Interviewer: What surface does this binder cover?

Designer: A stretch of beta strands and adjoining loops on the ATP synthase epsilon chain from Candidatus Peregrinibacteria, where hydrophobic side chains lie among charged ones. The 71-residue minibinder lays two helices across it.

Interviewer: The target sequence is: MLRLEITTPDRPMFEGEVDSVSLPTPQGEITILPHHIPLISIVSPGAITIRQKGSEQLLAVSRGVIEVDGKTIRVMVDTADRADELQEEAILKAKAEAEKLQREKREDREGFAEATAILERELARLHVVRRRRGGRRSVPTPGSGE

The starting binder is: QSEEEEFLKVFRKFLDMLEKMFRKRKPSEDALEEFRKFLEIFRRIFKLWRSRKITPEEAQELFEKFVEEFQ

Modelled complex:
Amino acid sequence: MLRLEITTPDRPMFEGEVDSVSLPTPQGEITILPHHIPLISIVSPGAITIRQKGSEQLLAVSRGVIEVDGKTIRVMVDTADRADELQEEAILKAKAEAEKLQREKREDREGFAEATAILERELARLHVVRRRRGGRRSVPTPGSGE
Amino acid sequence: QSEEEEFLKVFRKFLDMLEKMFRKRKPSEDALEEFRKFLEIFRRIFKLWRSRKITPEEAQELFEKFVEEFQ
């Protein structure tokens, strides 16, 4: 059993016992299971998947850090959103604005990087909201259970 | 409001520093131990901040002090 703590500067997002947690890193998605060796890594923008007793919870996260220490996993991210807090229409609007800003700042190195970070956050949020909706579709999609 | 933004900028600078170090090479065990200490301090300050037990200025001062000692 693992203890998981996910926080942002503004609020605690999750605290509790979990079976596993999956999260994005610069080297790819990793999954932390019980007895994982100690680890410190960057968390990339994307989805964190929290697994408890056969259920899953999704969080859309921005950049952060993970620390694994024995039986405890501590994650700190700049921003985090629960899947039920997200509205696809608002995300698509914010994504389009970030893409426009990215184009406008293409010769401003710092501005381009900032716009890219916003875009990555919105893409992570979009992925999470669509993954949640995938479980509610009215017509089954052949071949995939996700 | 301006103080809250400066506080968050300190956390983001810390993430930038970590990213640069991990991008090039796996840190030594000594460096990892220092990172663990800083991460614990950030977690404590986040908790105080969320509970409104410290001001944004106090949180920023604590972060800046520890970042200086890390370097």

How do they meet?

Designer: Helix 1 runs from the target's Pro9 loop past Asp78 and Arg63 to Ile40. Helix 2 returns over target Glu67 and Met76. All structures and outcomes here are a prediction model's expectations, and real binding may differ. Each mutant carries one or more swaps in the binder and is compared with the template, the best design so far.

Interviewer: Does Leu32Lys improve or worsen binding?

Designer: It is predicted to worsen it. Binder Leu32, in helix 2, rests against target Ile40, and with lysine the binder cannot be placed reliably. A charged tip probably makes a poor partner for that hydrophobic side chain.

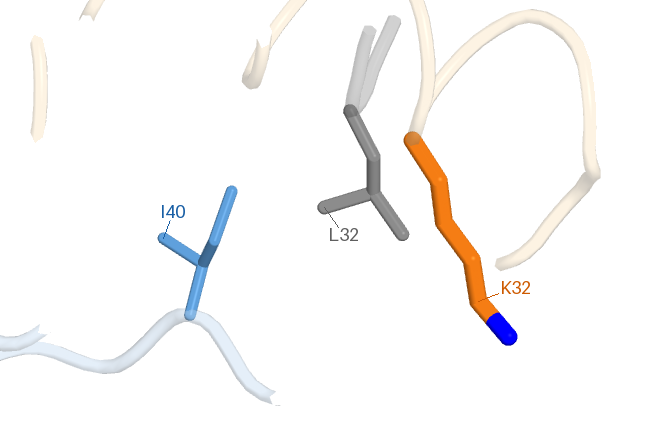
Leu32Lys beside target Ile40, with the old side chain gray, the new one orange and target residues blue. The close-ups each come from a single predicted structure, whose polar contacts are dashed; the text follows the consensus of the predictions, so the two can differ.

Interviewer: Give a verdict on Leu18Gln with Phe46Arg: tighter, looser or the same?

Designer: Looser, in the model. Leu18 in helix 1 touches target Val65, while Phe46 in helix 2 covers target Thr8, Pro9 and Met76. The mutant has no dependable bound arrangement. Both swaps put polar groups at largely nonpolar contacts, so either could be responsible.

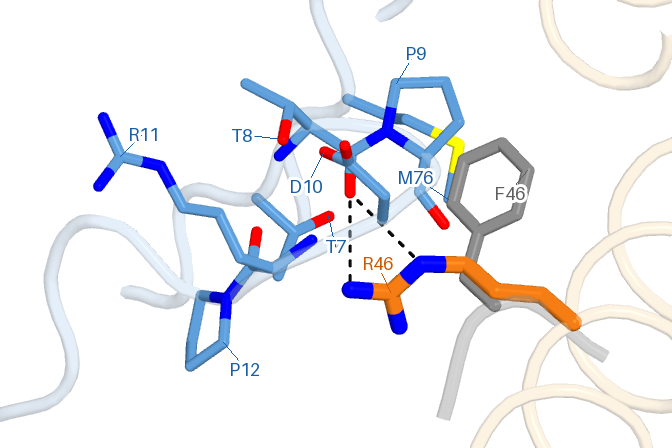
Phe46Arg near target Thr8, Pro9 and Met76.

Interviewer: Does Leu32Val reduce affinity?

Designer: Yes, predicted affinity decreases, and the binder's placement is uncertain. Valine is hydrophobic but shorter than leucine and less suited to a helix. Together with the lysine result, this suggests that covering target Ile40 takes reach as well as a nonpolar tip.

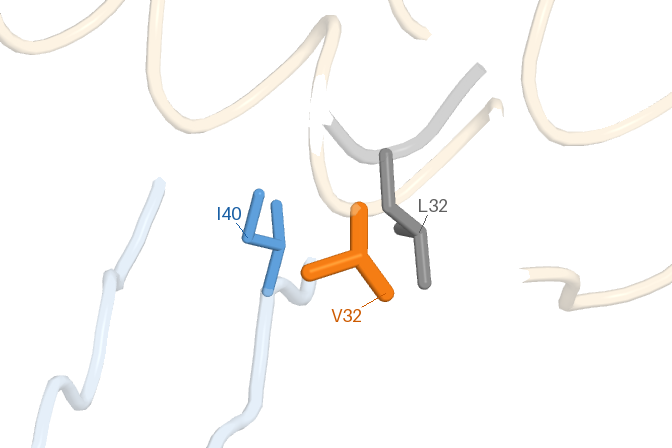
Leu32Val laid onto the template's pose, beside target Ile40.

Interviewer: Is the Glu19Pro mutant worth pursuing?

Designer: No, it is expected to bind worse. Glu19 in helix 1 lies against target Ile42 and forms a salt bridge with target Arg63. Proline removes the charge and tends to disrupt helices, either of which could explain why no convincing complex emerges.

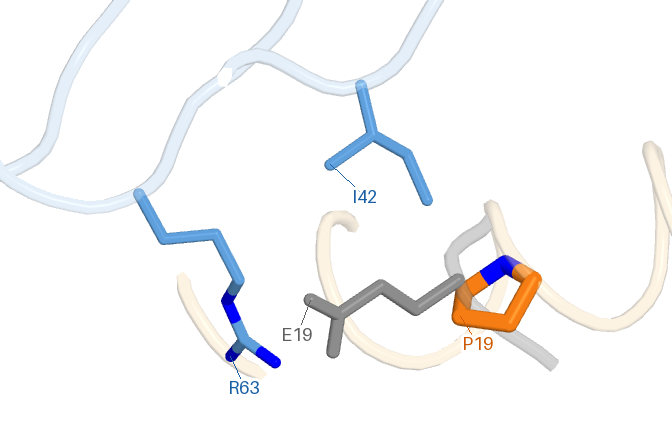
Glu19Pro near target Ile42 and Arg63.

Interviewer: How would you characterise the impact of Leu18Met on the bound state?

Designer: The modelled bound state is greatly stabilised, and this becomes the template. Methionine in helix 1 touches target Val65 just as leucine does, while binder Phe11 loses target Asp78 and binder Phe46 loses target Thr8. A flexible, unbranched chain may fit more comfortably, but the contacts do not explain so large a gain.

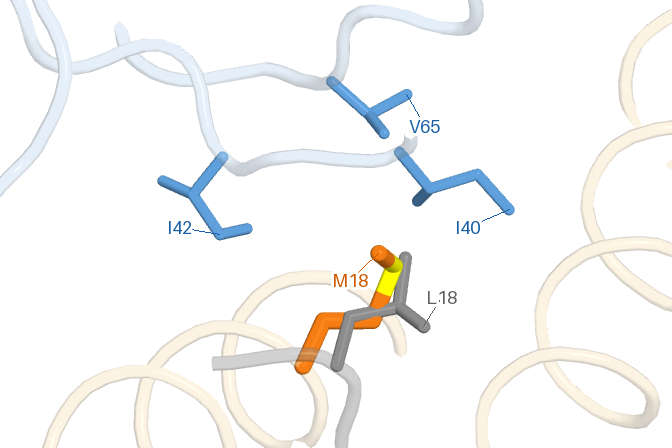
Leu18Met among target Ile40, Ile42 and Val65.

Interviewer: Can you tell me whether Phe42Met improves or worsens binding?

Designer: It worsens predicted binding, so the template keeps Phe42. Either side chain reaches target Met76 from helix 2, and binder Phe7 and Phe11 even gain contacts in the mutant. The contacts offer no clear reason for the decline.

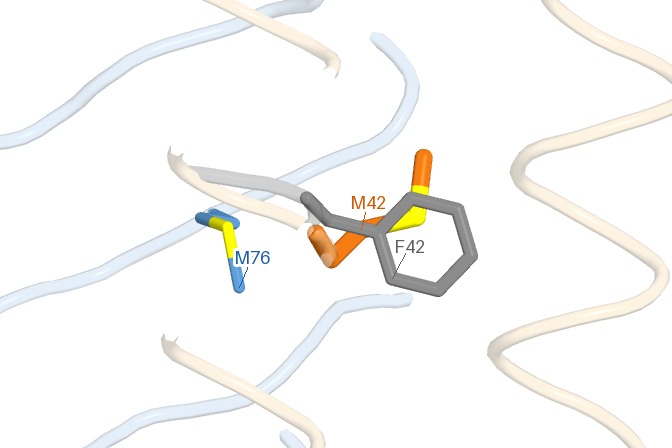
Phe42Met beside target Met76.

Interviewer: Tighter, looser or the same for Glu19Tyr with Arg50Lys?

Designer: Much looser, by prediction, with no trustworthy placement. Tyrosine cannot replace binder Glu19's salt bridge to target Arg63. Arg50 in helix 2 lies along the target's Pro9 loop and hydrogen bonds to the backbone of target Thr8, which lysine may do less well. The two effects cannot be separated.

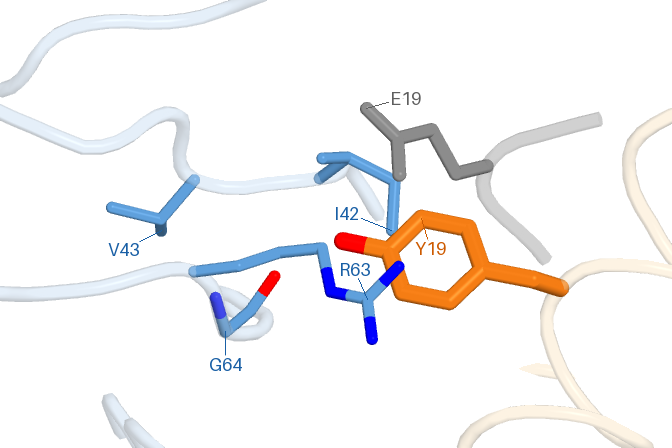
Glu19Tyr laid onto the template's pose, near target Ile42 and Arg63.

Interviewer: Does Phe22Leu reduce affinity?

Designer: No, computed affinity increases, and Leu22 joins the template. Both residues meet target Ile40 and Ser41 from helix 1. Elsewhere, binder Phe7 gains target Pro9 and binder Phe11 gains target Val77 and Asp78, while binder Arg12, Met18 and Phe42 give up some packing. The smaller side chain may let the helix settle differently.

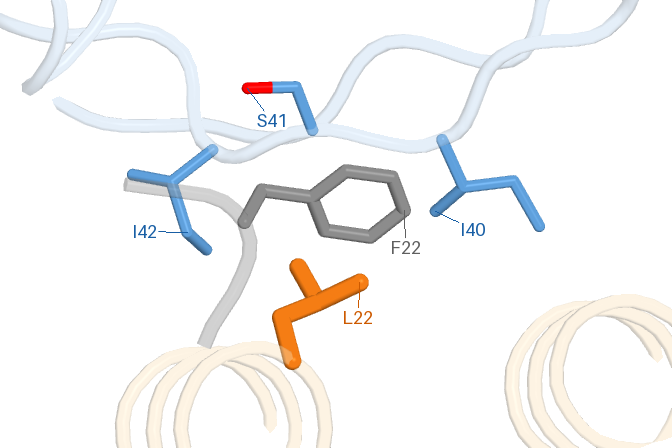
Phe22Leu near target Ile40, Ser41 and Ile42, with the old binder laid onto the new pose.

Interviewer: Is Trp49Phe worth pursuing?

Designer: Not for binding, which is predicted to be about unchanged, so Trp49 stays. This helix 2 tryptophan rests on target Pro9 and hydrogen bonds to its backbone. Phenylalanine keeps only the packing, and binder Arg43 gains target Met76. The hydrogen bond therefore looks dispensable.

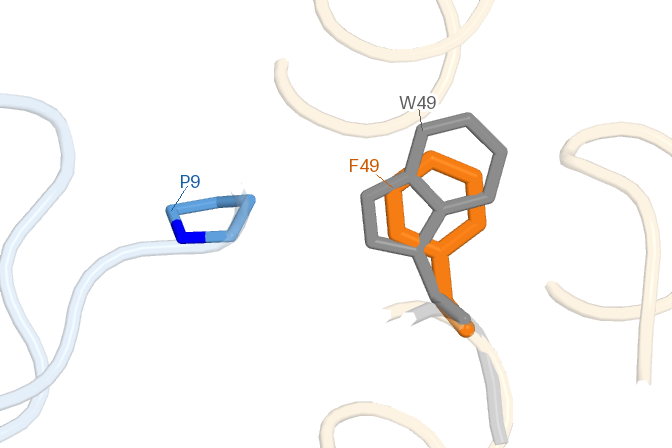
Trp49Phe beside target Pro9.

Interviewer: What do Leu8Ile and Phe11Ala together do to the bound state?

Designer: They strongly destabilise it in the model, leaving no reliable pose. In helix 1, Leu8 touches target Pro9 and Asp78, and Phe11 spans target Met76, Val77 and Asp78. Losing the ring plausibly leaves a hollow, though isoleucine's branching near the backbone could also contribute.

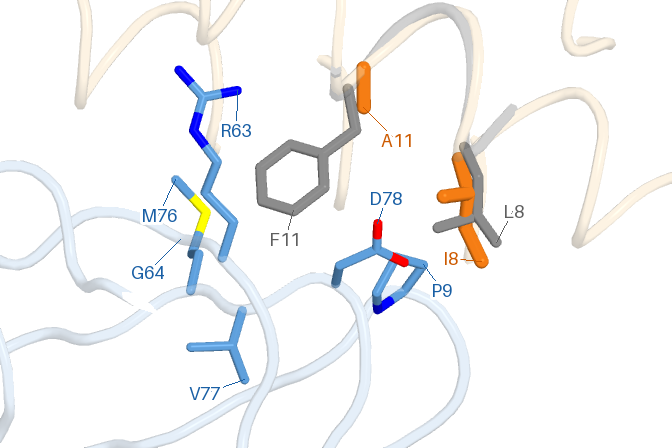
Phe11Ala and Leu8Ile laid onto the template's pose, near target Pro9, Met76, Val77 and Asp78.

Interviewer: Does Leu8Lys with Leu22Met improve or worsen binding?

Designer: It improves predicted binding, and both swaps enter the template. Binder Lys8 keeps leucine's contacts with target Pro9 and Asp78, adding a salt bridge to target Asp10 and a hydrogen bond to the Asp78 backbone. Lysine seems suited here because its carbon chain can pack while its tip finds polar partners. Binder Met22 still covers target Ile40 and Ser41, and binder Arg43 gains target Arg74. Neither swap can take the credit alone.

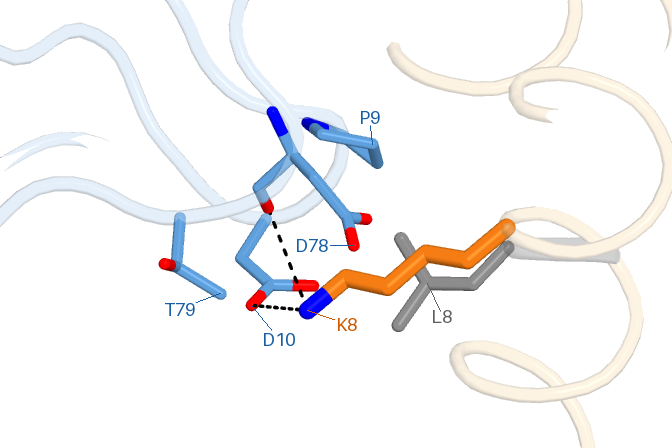
Leu8Lys among target Pro9, Asp10, Asp78 and Thr79.

Interviewer: What is your verdict on Phe7Lys with Arg36Lys?

Designer: Far looser, as modelled. Lys7 in helix 1 keeps phenylalanine's contact with target Pro9 and adds a salt bridge to target Asp10. In helix 2, Lys36 trades arginine's bridge to target Glu67 for one to Asp69, and touches target Ile40. Meanwhile, binder Lys8 loses its hold on target Asp78. The neighbouring lysines may compete for Asp10, but either swap could be at fault. An extra salt bridge does not guarantee a gain.

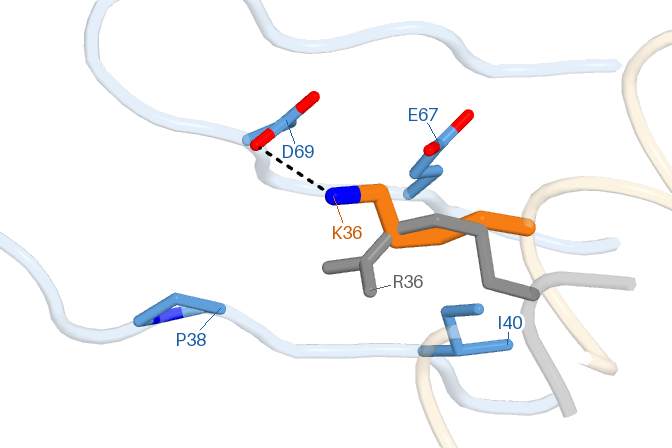
Arg36Lys near target Pro38, Ile40, Glu67 and Asp69.

Interviewer: Does Glu4Arg reduce affinity?

Designer: No, predicted affinity seems steady, and the template keeps Glu4. Early in helix 1, this glutamate sits near the like charge of target Asp10, and arginine turns that into a salt bridge. Water may screen such a peripheral pair enough that it matters little.

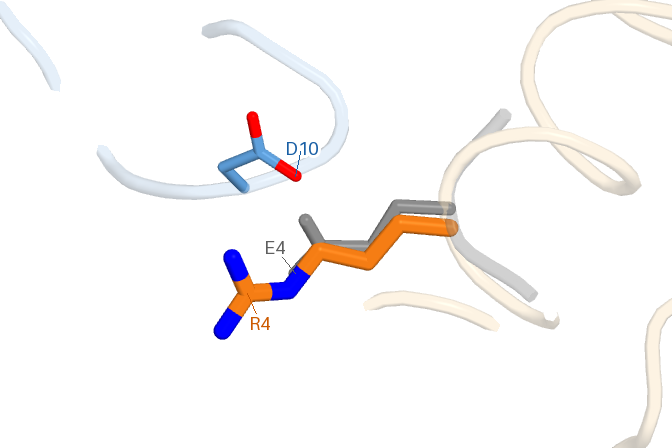
Glu4Arg beside target Asp10.

Interviewer: Is the Met22His mutant worth taking further?

Designer: No, it is predicted to bind far worse. Binder Met22 lies against target Ile40 and Ser41, whereas histidine only grazes target Gln27 and Ser41. Other contacts shift, with binder Phe35 and Arg36 reaching target Ile40 and binder Leu15 leaving target Val65. A polar ring probably fits this patch less well than leucine or methionine.

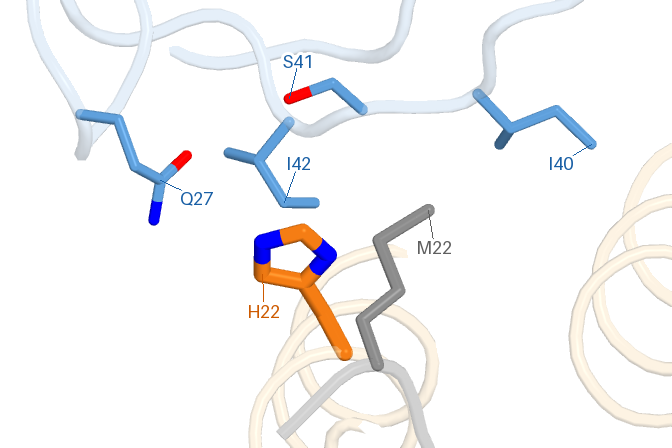
Met22His near target Gln27, Ile40, Ser41 and Ile42.

Interviewer: How does Leu39Gly affect the bound state?

Designer: The computed bound state is severely destabilised. Leu39 in helix 2 sits across target Ile40, Val65 and Glu67, while glycine hardly reaches Ile40 and Glu67. Binder Phe11, Met18 and Phe42 find new contacts, apparently without compensating. Glycine likely leaves a cavity and loosens the helix too.

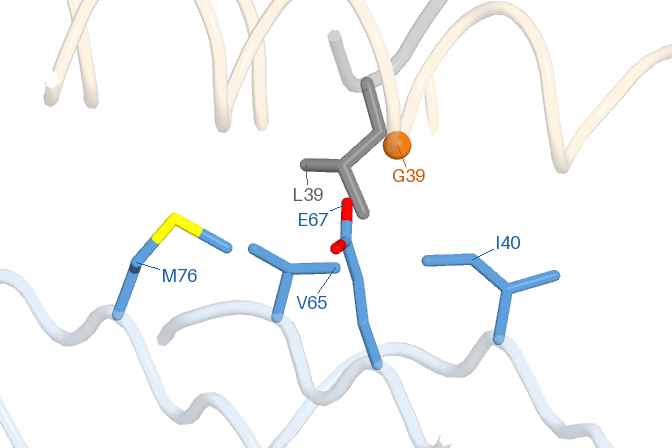
Leu39Gly among target Ile40, Val65, Glu67 and Met76.

Interviewer: Do Phe11Thr and Glu19Asp together improve or worsen binding?

Designer: They are expected to worsen it greatly. Binder Asp19 retains glutamate's contact with target Ile42 and its bridge to target Arg63. Binder Thr11 merely brushes target Pro9 and Asp78, giving up the ring's spread over Met76, Val77 and Asp78, and binder Lys8 loses its packing and hydrogen bond. That points toward the missing ring, although the pair does not isolate it.

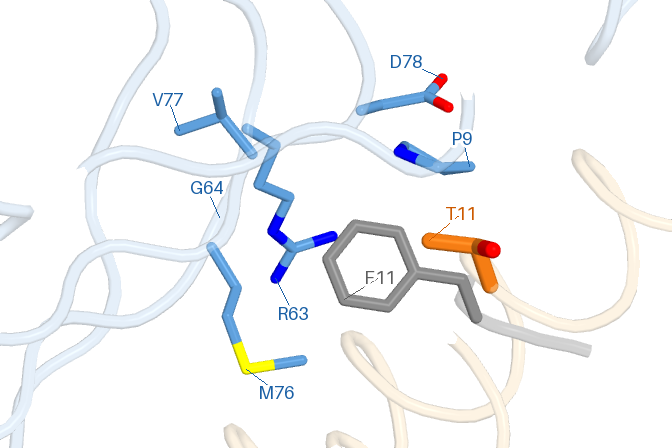
Phe11Thr near target Pro9, Met76, Val77 and Asp78.

Interviewer: And Leu39Ala: tighter, looser or the same?

Designer: Looser, the model predicts. Alanine keeps target Glu67 but loses leucine's contacts with target Ile40 and Val65, which binder Phe35 and Met18 respectively pick up. The penalty is smaller than with glycine, perhaps because alanine preserves the helix and a little packing. Leucine's bulk still seems necessary.

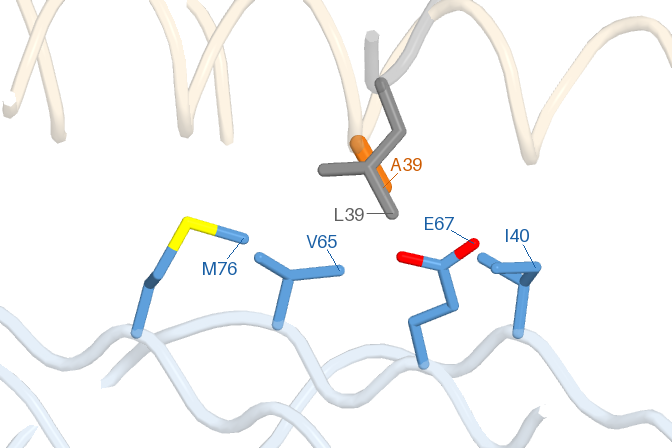
Leu39Ala among target Ile40, Val65, Glu67 and Met76.

Interviewer: Does Leu15Tyr reduce affinity?

Designer: Yes, predicted affinity falls sharply. Leu15 in helix 1 nestles against target Arg63, Gly64 and Val65, with a backbone hydrogen bond to Arg63. Tyrosine loses that bond and exchanges Val65 for target Ile42. Binder Asp16 and Glu19 both lose their salt bridges to target Arg63, suggesting that the larger ring disturbs the surrounding charge pairs.

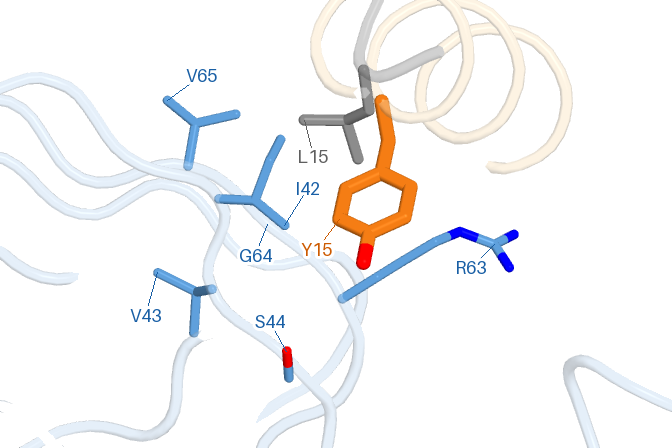
Leu15Tyr near target Ile42, Arg63, Gly64 and Val65.

Interviewer: Is Phe46Met worth pursuing?

Designer: Not for binding, which is computed to be about the same, so Phe46 stays. Methionine keeps target Pro9 and Met76 but loses Thr8, and binder Arg43 no longer leans on target Arg74. A sizeable hydrophobic side chain appears sufficient at this helix 2 position, even without a ring.

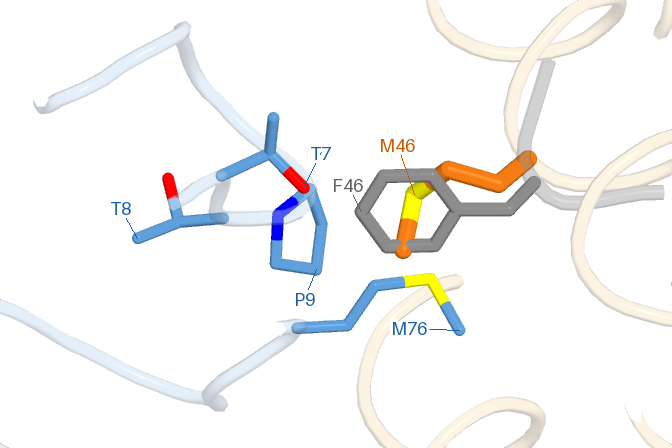
Phe46Met near target Thr7, Thr8, Pro9 and Met76.

Interviewer: Which design comes out best overall?

Designer: The template carrying Leu8Lys, Leu18Met and Phe22Met, with position 22 reached by way of leucine. It is predicted to bind far better than the start, and its interface is modelled with confidence.

Its sequence is: QSEEEEFKKVFRKFLDMMEKMMRKRKPSEDALEEFRKFLEIFRRIFKLWRSRKITPEEAQELFEKFVEEFQ

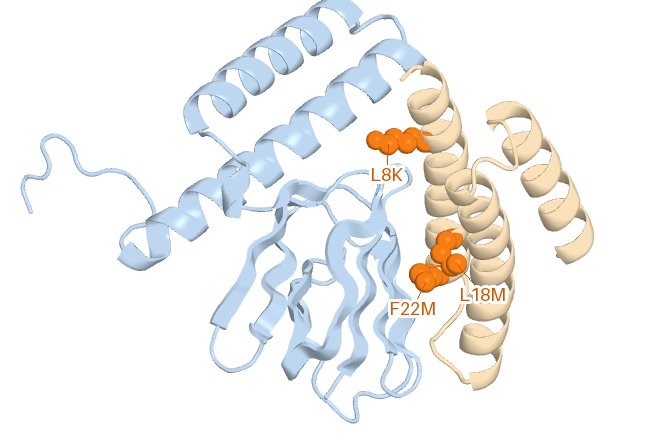
The whole final complex, with the target pale blue, the binder pale orange and side chains that differ from the start as orange spheres.

Interviewer: So what does this target want from a binder?

Designer: The predictions favor well-fitted hydrophobic side chains over target Ile40, Ile42 and Val65. On the binder, that means leucine at 15, 32 and 39, methionine at 18, which ends up against target Ile42, and methionine or leucine at 22. Toward target Met76 and Pro9, they favor keeping binder Phe42 and, on the evidence of paired swaps, Phe11. Binder position 46 accepts phenylalanine or methionine, and 49 tryptophan or phenylalanine.

Around that core, the favored design sets binder Asp16 and Glu19 against target Arg63, binder Lys8 and Arg12 against target Asp10 and Asp78, and binder Arg36 and Arg43 against target Glu67. Further salt bridges to target Asp10 show no predicted benefit. The predictions argue against shrinking binder Leu32 or Leu39, putting tyrosine at 15, placing lysine at 32 or histidine at 22, and introducing proline at 19 in helix 1.